Shaping a minibinder against a fungal But2 domain

A tryptophan on a beta strand, next to a loop bearing proline and methionine, marked the site on our target, the Ubiquitin 3 binding protein But2 C-terminal domain-containing protein from Helotiales. All structures and rankings here were computed, and no affinity was measured.

The target sequence was: MKFFISLLPLAAIAAAQDTLAQDGLVPSTLVAPTGDFSLGVWNPMNSWTGKIVNAVAGGFFVGKKANTTSCPTVEGLDCSLFPGNETVLTGGNGTLFLSVAVPGGQQVYVTPSGALGYTPPHTTSKPDGSLVDGFLRYQSQTGGAPIPLSFQDRAFKACPVANEEGVFQIYSQAVGNPEDECVYVQLRTYPGSLHAWQY

The starting binder, a helical protein of 82 residues, was: LLEALYERQGGPPARKTIDENIENNVRRLLKKVRTPEEAEEMIREAEEKLAELDPEEDDPEEIEFYQMRLVIAREALERLRQ

Backbone model:
């Protein structure tokens, strides 16, 4: 229907790939990441490297409790099929979603302030001006170190949450206020395994 | 060292975020580390840790952690001596 980037002069775009901007970012020797993943923060100068990012109350945080999934008691739904109780994501091929079975999914977005959020179950509601395109990850064929997630070719930052000691909220580095008290972080992707009904 | 880190994390797509990580960490480090001697101690500590790790047996992420600390500490030292 429409192009997100108008820089390409010819319809040759359709001959390679149908997603925005990925054609120049993934060398032919890289492989698509397999499976779902969790996110860990990484900064070699920061003592809380390795802490897991959790989806909580519409945002993404470090230092918050991880029990954020639910599965409703409704006729015809077998919740034993959706045992996920950790924050697990899917995508990183342009868009990003929580790994959920609830109809319509739960999409990750970036607000105009740069905060990462996700849609509630059964809605596509998000703050005006939120962006959903530009989440990328990939893995070299040799494997090894975890590959970071990026948004619009930038890493992330972990910003202190007022009146919540030890809690940091995840923001994109690409969008929002450039000066703050945040810590720069990579968000590294690690294999995730369990599918949830909803967050 | 730095070139190996770029290649390990995915080549060209990773360079920008690695460069940003280094720059931001060096600036924050220089708020606490004020003398070349302090930066040299950080370098020695990272080198000692790396010497204890075996690239064929130990966790590559742990090796990368200390390799990046070494890159950051060396850049900080260079700036302290300007």
């Amino acid at each position: 229907m429409k192009f997100f980037i108008s820089l390409l002069p010819l319809a040759a775009i359709a001959a390679a790939q149908d997603t925005l901007a990925q054609d120049g970012l993934v060398p032919s020797t890289l492989v698509a990441p397999t499976g779902d993943f969790s996110l860990g923060v990484w900064n070699p100068m920061n003592s809380w490297t390795g802490k897991i990012v959790n989806a909580v109350a519409g945002g993404f945080f470090v230092g918050k409790k991880a029990n954020t999934t639910s599965c409703p008691t409704v006729e015809g739904l077998d919740c034993s099929l959706f045992p996920g109780n950790e924050t697990v994501l899917t995508g990183g091929n342009g868009t990003l979603f929580l790994s959920v079975a609830v109809p319509g999914g739960q999409q990750v977005y970036v607000t105009p302030s740069g905060a990462l959020g996700y849609t509630p179950p059964h809605t596509t509601s998000k703050p005006d001006g939120s962006l959903v395109d530009g989440f990328l990850r990939y893995q070299s064929q040799t494997g090894g170190a975890p590959i970071p997630l990026s948004f619009q070719d930038r890493a992330f930052k972990a910003c202190p949450v007022a009146n919540e000691e030890g809690v940091f909220q995840i923001y994109s580095q690409a969008v929002g206020n450039p000066e703050d008290e945040c810590v720069y972080v990579q968000l590294r992707t690690y294999p995730g395994s369990l599918h949830a009904w909803q967050y | 060292l730095l070139e190996a880190l770029y290649e390990r994390q995915g080549g060209p797509p990773a360079r920008k975020t690695i460069d940003e990580n280094i720059e931001n960490n060096v600036r924050r480090l220089l708020k606490k580390v004020r003398t070349p001697e302090e930066a040299e101690e950080m370098i020695r500590e990272a080198e000692e840790k790396l010497a204890e790790l075996d690239p064929e047996e130990d966790d590559p992420e742990e090796i990368e952690f200390y390799q990046m600390r070494l890159v950051i500490a060396r850049e900080a030292l260079e700036r302290l001596r300007q």

The binder's second helix ran past target Arg154, Tyr184 and Met45, while its fourth covered Trp42 and Pro44. Each round mutated the current lead and was compared with it.

Round one combined p.Glu61Leu and p.Glu64Asp, and ranked far worse. Both fourth-helix glutamates had formed salt bridges with target Arg188. Leucine has no charge and aspartate a shorter reach, so weakening both links together may have mattered, but the variant had no reliable pose to inspect.

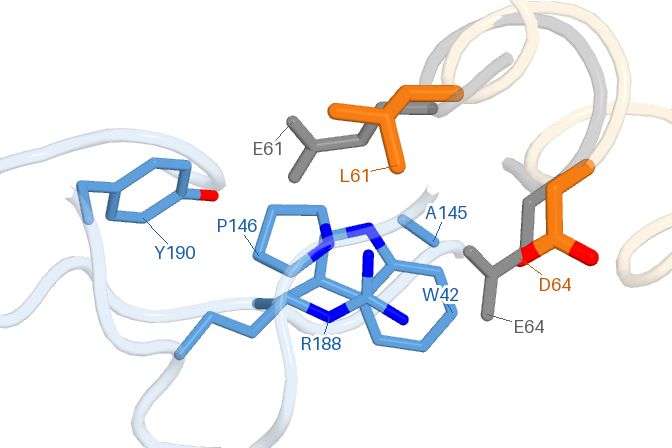
p.Glu61Leu and p.Glu64Asp, overlaid on the earlier pose near target Trp42 and Arg188, with old side chains gray, new ones orange and target residues blue. Here and below, any dashes link polar atoms that lie close in one sampled model; the text goes by what most predictions agree on, which may be fewer bonds.

In round two, p.Arg28Lys sharply reduced predicted binding. This second-helix arginine had only grazed target Cys182 and Val183, and lysine kept its charge. Those contacts did not explain why the model could no longer place the binder confidently.

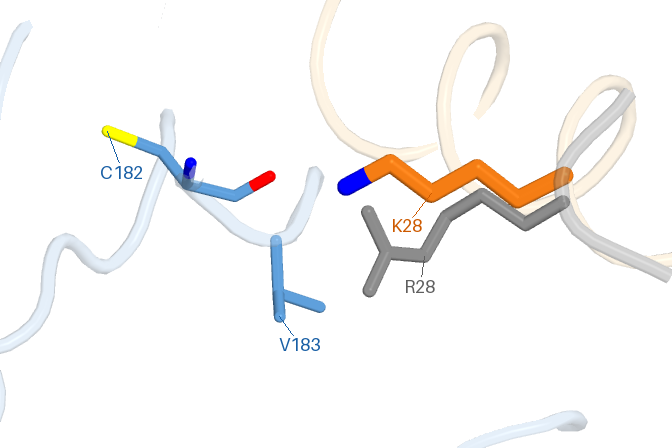
p.Arg28Lys, overlaid on the earlier pose beside target Cys182 and Val183.

Round three, p.Asn24Arg with p.Asn25Thr, ranked far worse, with no dependable pose. On the second helix, Asn24 had rested against target Tyr184, while Asn25 hydrogen-bonded to target Asn43 and touched Met45. A bulky arginine or the loss of that amide bond could have been responsible.

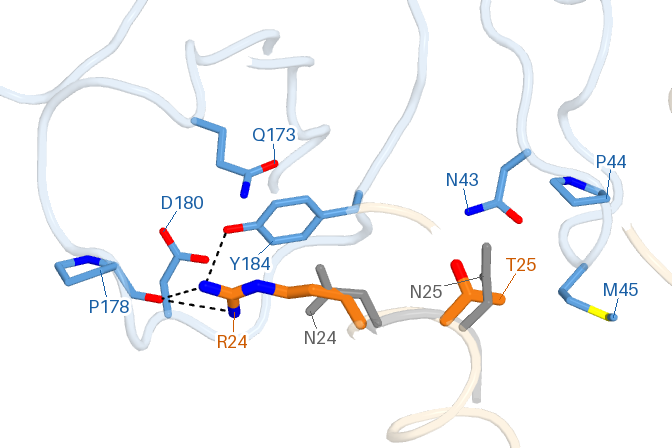
p.Asn24Arg and p.Asn25Thr near target Asn43, Met45 and Tyr184.

With p.Thr17Phe in round four, the binder was predicted to bind more tightly. The second-helix threonine had touched target Arg154 and Ala155, whereas phenylalanine lay against Ser150, Asp153 and Arg154. Its flat ring probably covered more of this loop, since even polar residues offer carbon surfaces for packing. This became the current lead.

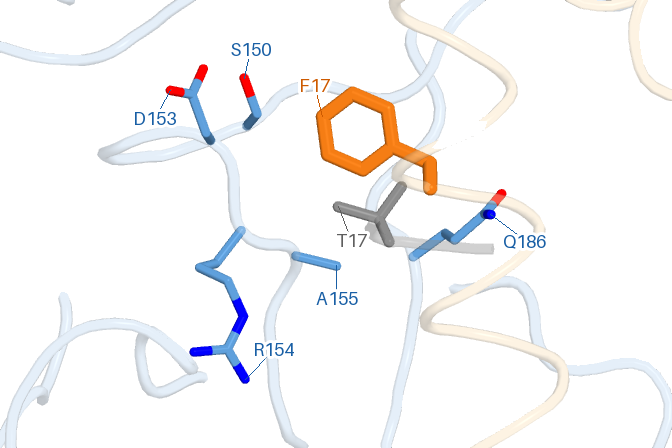
p.Thr17Phe beside target Ser150, Asp153, Arg154 and Ala155.

Round five brought p.Arg8Tyr, p.Ile18Val and p.Asn21Met, and predicted binding improved. In the first helix, Arg8 had barely reached the target, but tyrosine packed against target Gly144 and Ala145, with hydrogen bonding between the backbones. In the second, Asn21 had touched only target Tyr184, while flexible, nonpolar methionine also reached Trp42, Asn43, Pro44 and Val185. Position 18 made no lasting contact either way, and binder Glu61 lost its salt bridge. Either new packing site could have supplied the gain, and all three mutations were carried forward.

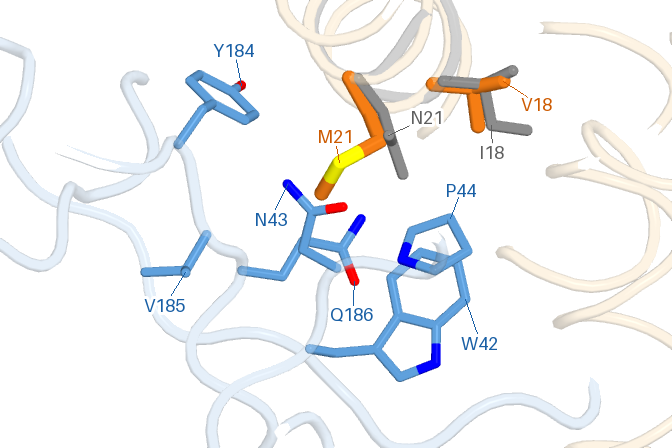
p.Asn21Met and p.Ile18Val, with the old binder overlaid on the new pose, and target Trp42, Pro44, Tyr184 and Val185.

Predicted binding was essentially unchanged by p.Ala4Arg in round six. Neither side chain at this first-helix position engaged the target steadily, and alanine stayed.

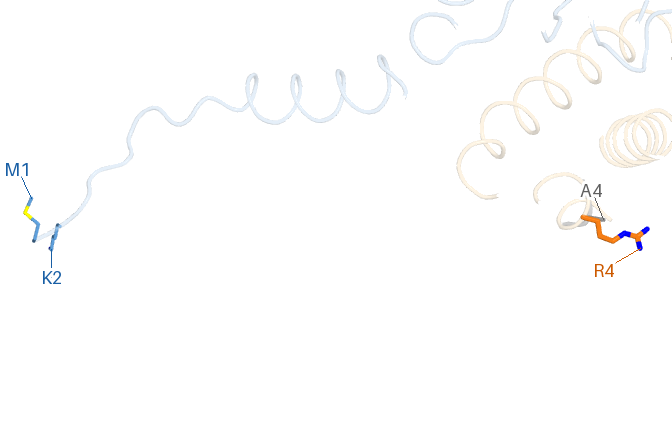
p.Ala4Arg with target Met1 and Lys2.

The variant in round seven, carrying p.Pro13Leu, p.Asn25Val and p.Glu61Phe, was predicted to bind more weakly. In the binder's first loop, leucine kept proline's contact with target Leu30 and added Tyr138. Phe61 lay against target Trp42, where glutamate had touched Pro146. Val25 still met target Met45 but could not hydrogen-bond to Asn43. That loss was a plausible cause, although the whole pose also shifted.

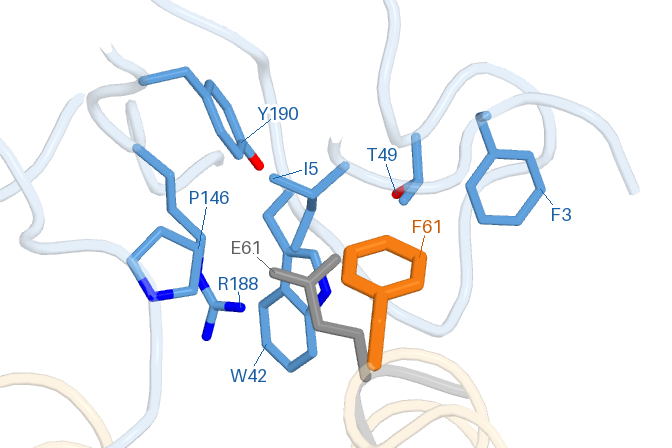
p.Glu61Phe among target Trp42, Pro146, Arg188 and Tyr190.

Round eight paired p.Leu29Met with p.Glu61Leu and ranked about the same, so neither was kept. Second-helix position 29 still rested on target Met45, and position 61 on Pro146. Glu61 had no salt bridge to lose in this lead, which may explain why leucine was tolerated here.

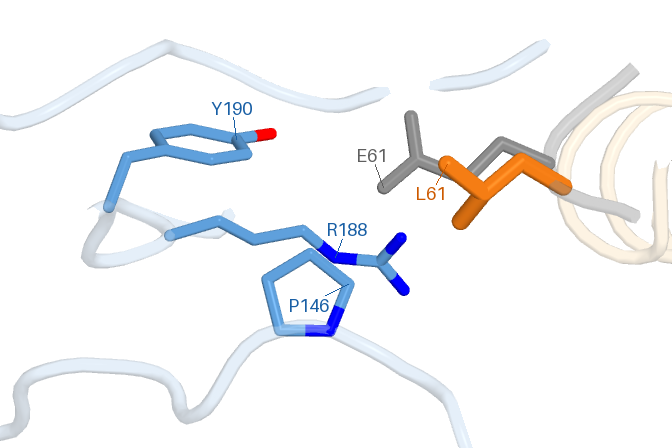
p.Glu61Leu near target Pro146, Arg188 and Tyr190.

Together, p.Gln9Val, p.Phe17Trp and p.Ile22Met reduced predicted binding in round nine. First-helix Gln9 had hydrogen-bonded to target Gln186, whereas valine made a backbone hydrogen bond to Gln139. The larger Trp17 reached target Pro148 and bonded to the Asp153 backbone, while position 22 stayed out of contact. The pose shifted, and binder Glu20 lost its hydrogen bond to target Tyr184. The new bonds apparently did not make up for the old, but no single mutation could be blamed.

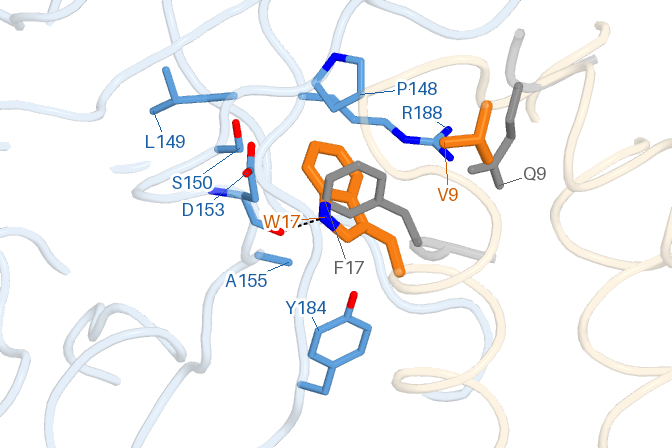
p.Phe17Trp and p.Gln9Val with target Pro148, Ser150, Asp153 and Arg188.

Round ten joined p.Pro13Leu to p.Glu64Ser and ranked better. Leu13 touched target Asp153 instead of Leu30, and the small Ser64 gave up glutamate's packing on target Trp42 and its salt bridge to Arg188. As the pose shifted, binder Pro12 took over Leu30, Phe17 reached target Pro148, and Gln9 hydrogen-bonded to Arg188. The benefit may have come from this reseating as a whole. Both mutations entered the current lead, in which Glu61 again paired with Arg188.

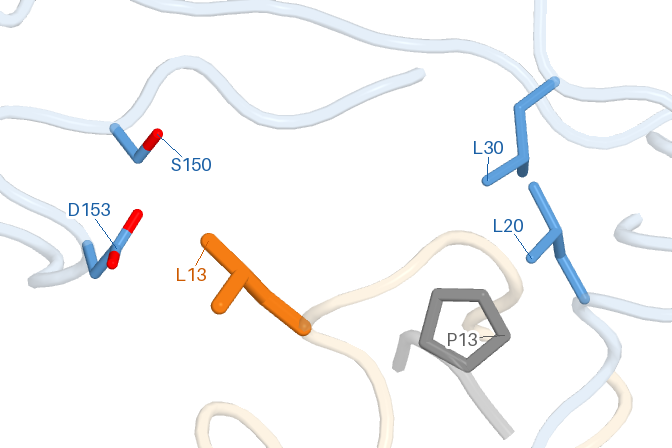
p.Pro13Leu near target Leu30, Ser150 and Asp153.

In round eleven, p.Phe65Tyr left predicted binding about level. The fourth-helix ring still lay on target Pro44, and the added hydroxyl allowed a hydrogen bond to that residue's backbone. Such a bond may merely replace one to water, and phenylalanine was retained.

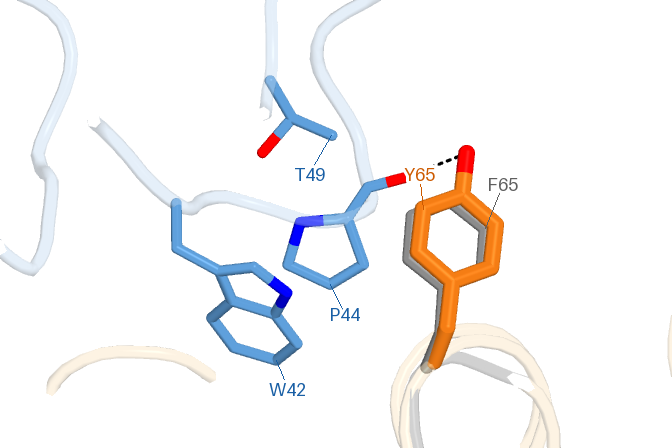
p.Phe65Tyr beside target Trp42, Pro44 and Thr49.

After p.Met21Arg in round twelve, the binder was predicted to bind far more weakly. Methionine had nestled among target Trp42, Asn43, Pro44, Tyr184, Val185 and Gln186. Burying a charge there would probably be costly, though the arginine variant gave no trustworthy pose to confirm this.

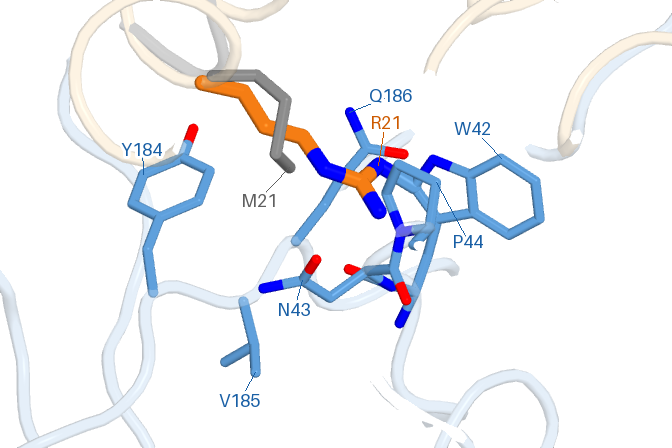
p.Met21Arg among target Trp42, Pro44, Tyr184 and Val185.

Round thirteen, p.Pro12Ala with p.Met21Ala, ranked worse. In the loop, Ala12 kept proline's contact with target Leu30 but lost Tyr138. Ala21 touched only target Tyr184, leaving the rest of methionine's pocket unfilled. Lost packing was the likely cost, although the two positions were not separated.

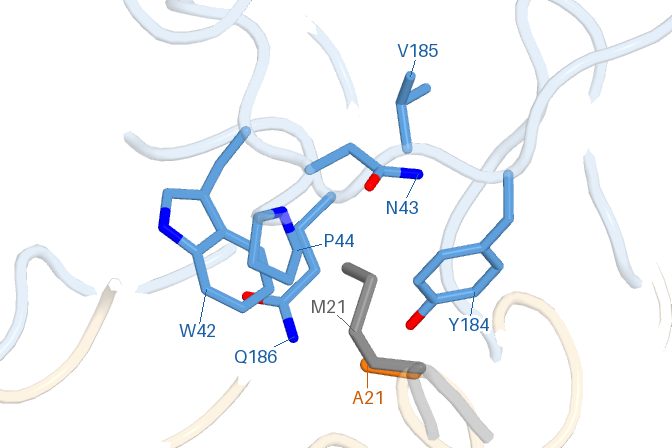
p.Met21Ala with target Trp42, Pro44, Tyr184 and Val185.

For p.Met42Ile and p.Arg69Phe in round fourteen, predicted binding was greatly reduced, and the pose became uncertain. The binder's third-helix Met42 had only brushed target Met45. Fourth-helix Arg69 had packed against target Pro44 and Met45 and hydrogen-bonded to the Pro44 backbone. A phenylalanine side chain cannot donate that bond, making it the likelier culprit, though isoleucine could have contributed.

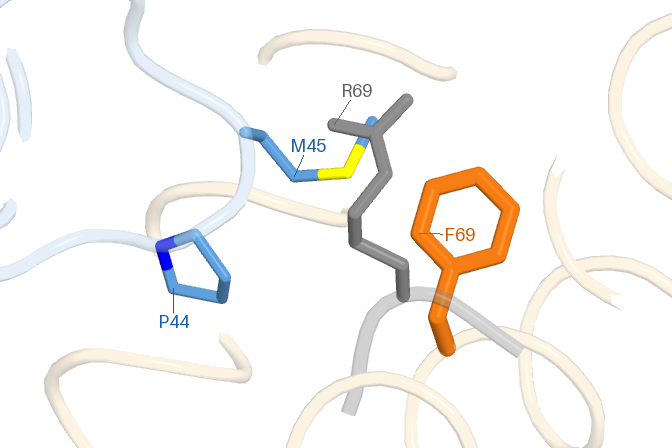
p.Arg69Phe, overlaid on the earlier pose beside target Pro44 and Met45.

Round fifteen introduced p.Phe65Lys, with little change in rank. Lysine still lay against target Pro44, presumably using its hydrocarbon stem, which suggested that a ring was optional here. The current lead stood.

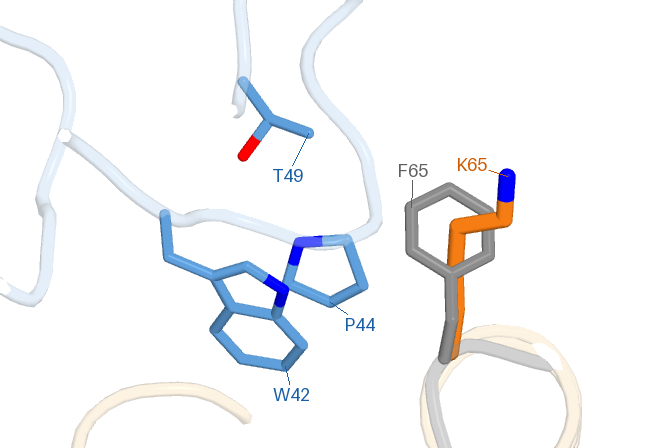
p.Phe65Lys near target Trp42, Pro44 and Thr49.

In round sixteen, p.Tyr6Glu, p.Glu20Trp and p.Glu61Val ranked far worse. First-helix position 6 had no stable contact before or after. Trp20 packed against target Arg154 and Tyr184 but lacked glutamate's salt bridge to the former and hydrogen bond to the latter. Val61 scarcely reached target Arg188, giving up that salt bridge and a hydrogen bond to Trp42. Binder Gln9 also lost its bond to Arg188. Removing acidic partners from both target arginines at once probably hurt.

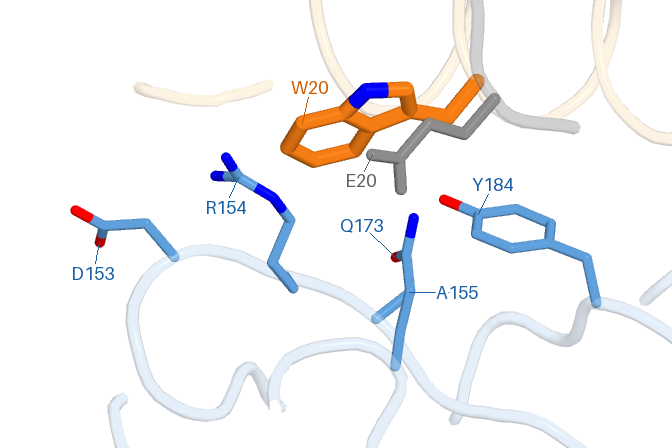
p.Glu20Trp near target Asp153, Arg154 and Tyr184.

The best design was therefore the one from round ten, carrying p.Arg8Tyr, p.Pro13Leu, p.Thr17Phe, p.Ile18Val, p.Asn21Met and p.Glu64Ser. It ranked far better than the start, with a confidently modelled interface.

Its sequence was: LLEALYEYQGGPLARKFVDEMIENNVRRLLKKVRTPEEAEEMIREAEEKLAELDPEEDDPEEISFYQMRLVIAREALERLRQ

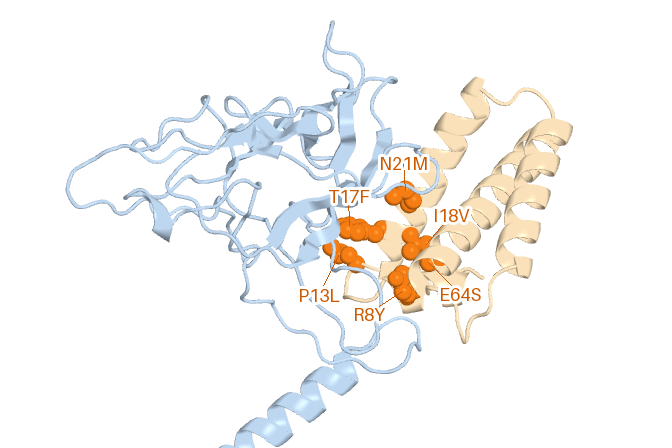
The whole final complex, with the target pale blue, the binder pale orange and side chains that differ from the start as orange spheres.

What did this target want? The predictions favored phenylalanine at binder position 17, against the loop bearing target Arg154, and a long, uncharged methionine at 21, between target Trp42 and Tyr184. Binder Tyr8, Pro12 and Leu13 extended the packing, though none was tested alone, and nonpolar Leu29, Met68 and Ile72 covered target Trp42, Pro44 and Met45.

Around that packing, the predictions favored keeping polar partners: binder Glu20 for target Arg154 and Tyr184, Gln9 and Glu61 for Arg188, Asn25 for Asn43, and Arg69 and Arg28 for the backbones of Pro44 and Cys182. Most of that evidence came from combined mutations, and Glu61 was replaceable when unpaired. Positions 4 and 65 tolerated the changes tried. The things to avoid, by these models, were arginine at 21, lysine at 28, and trading several polar links for hydrophobic contact at once.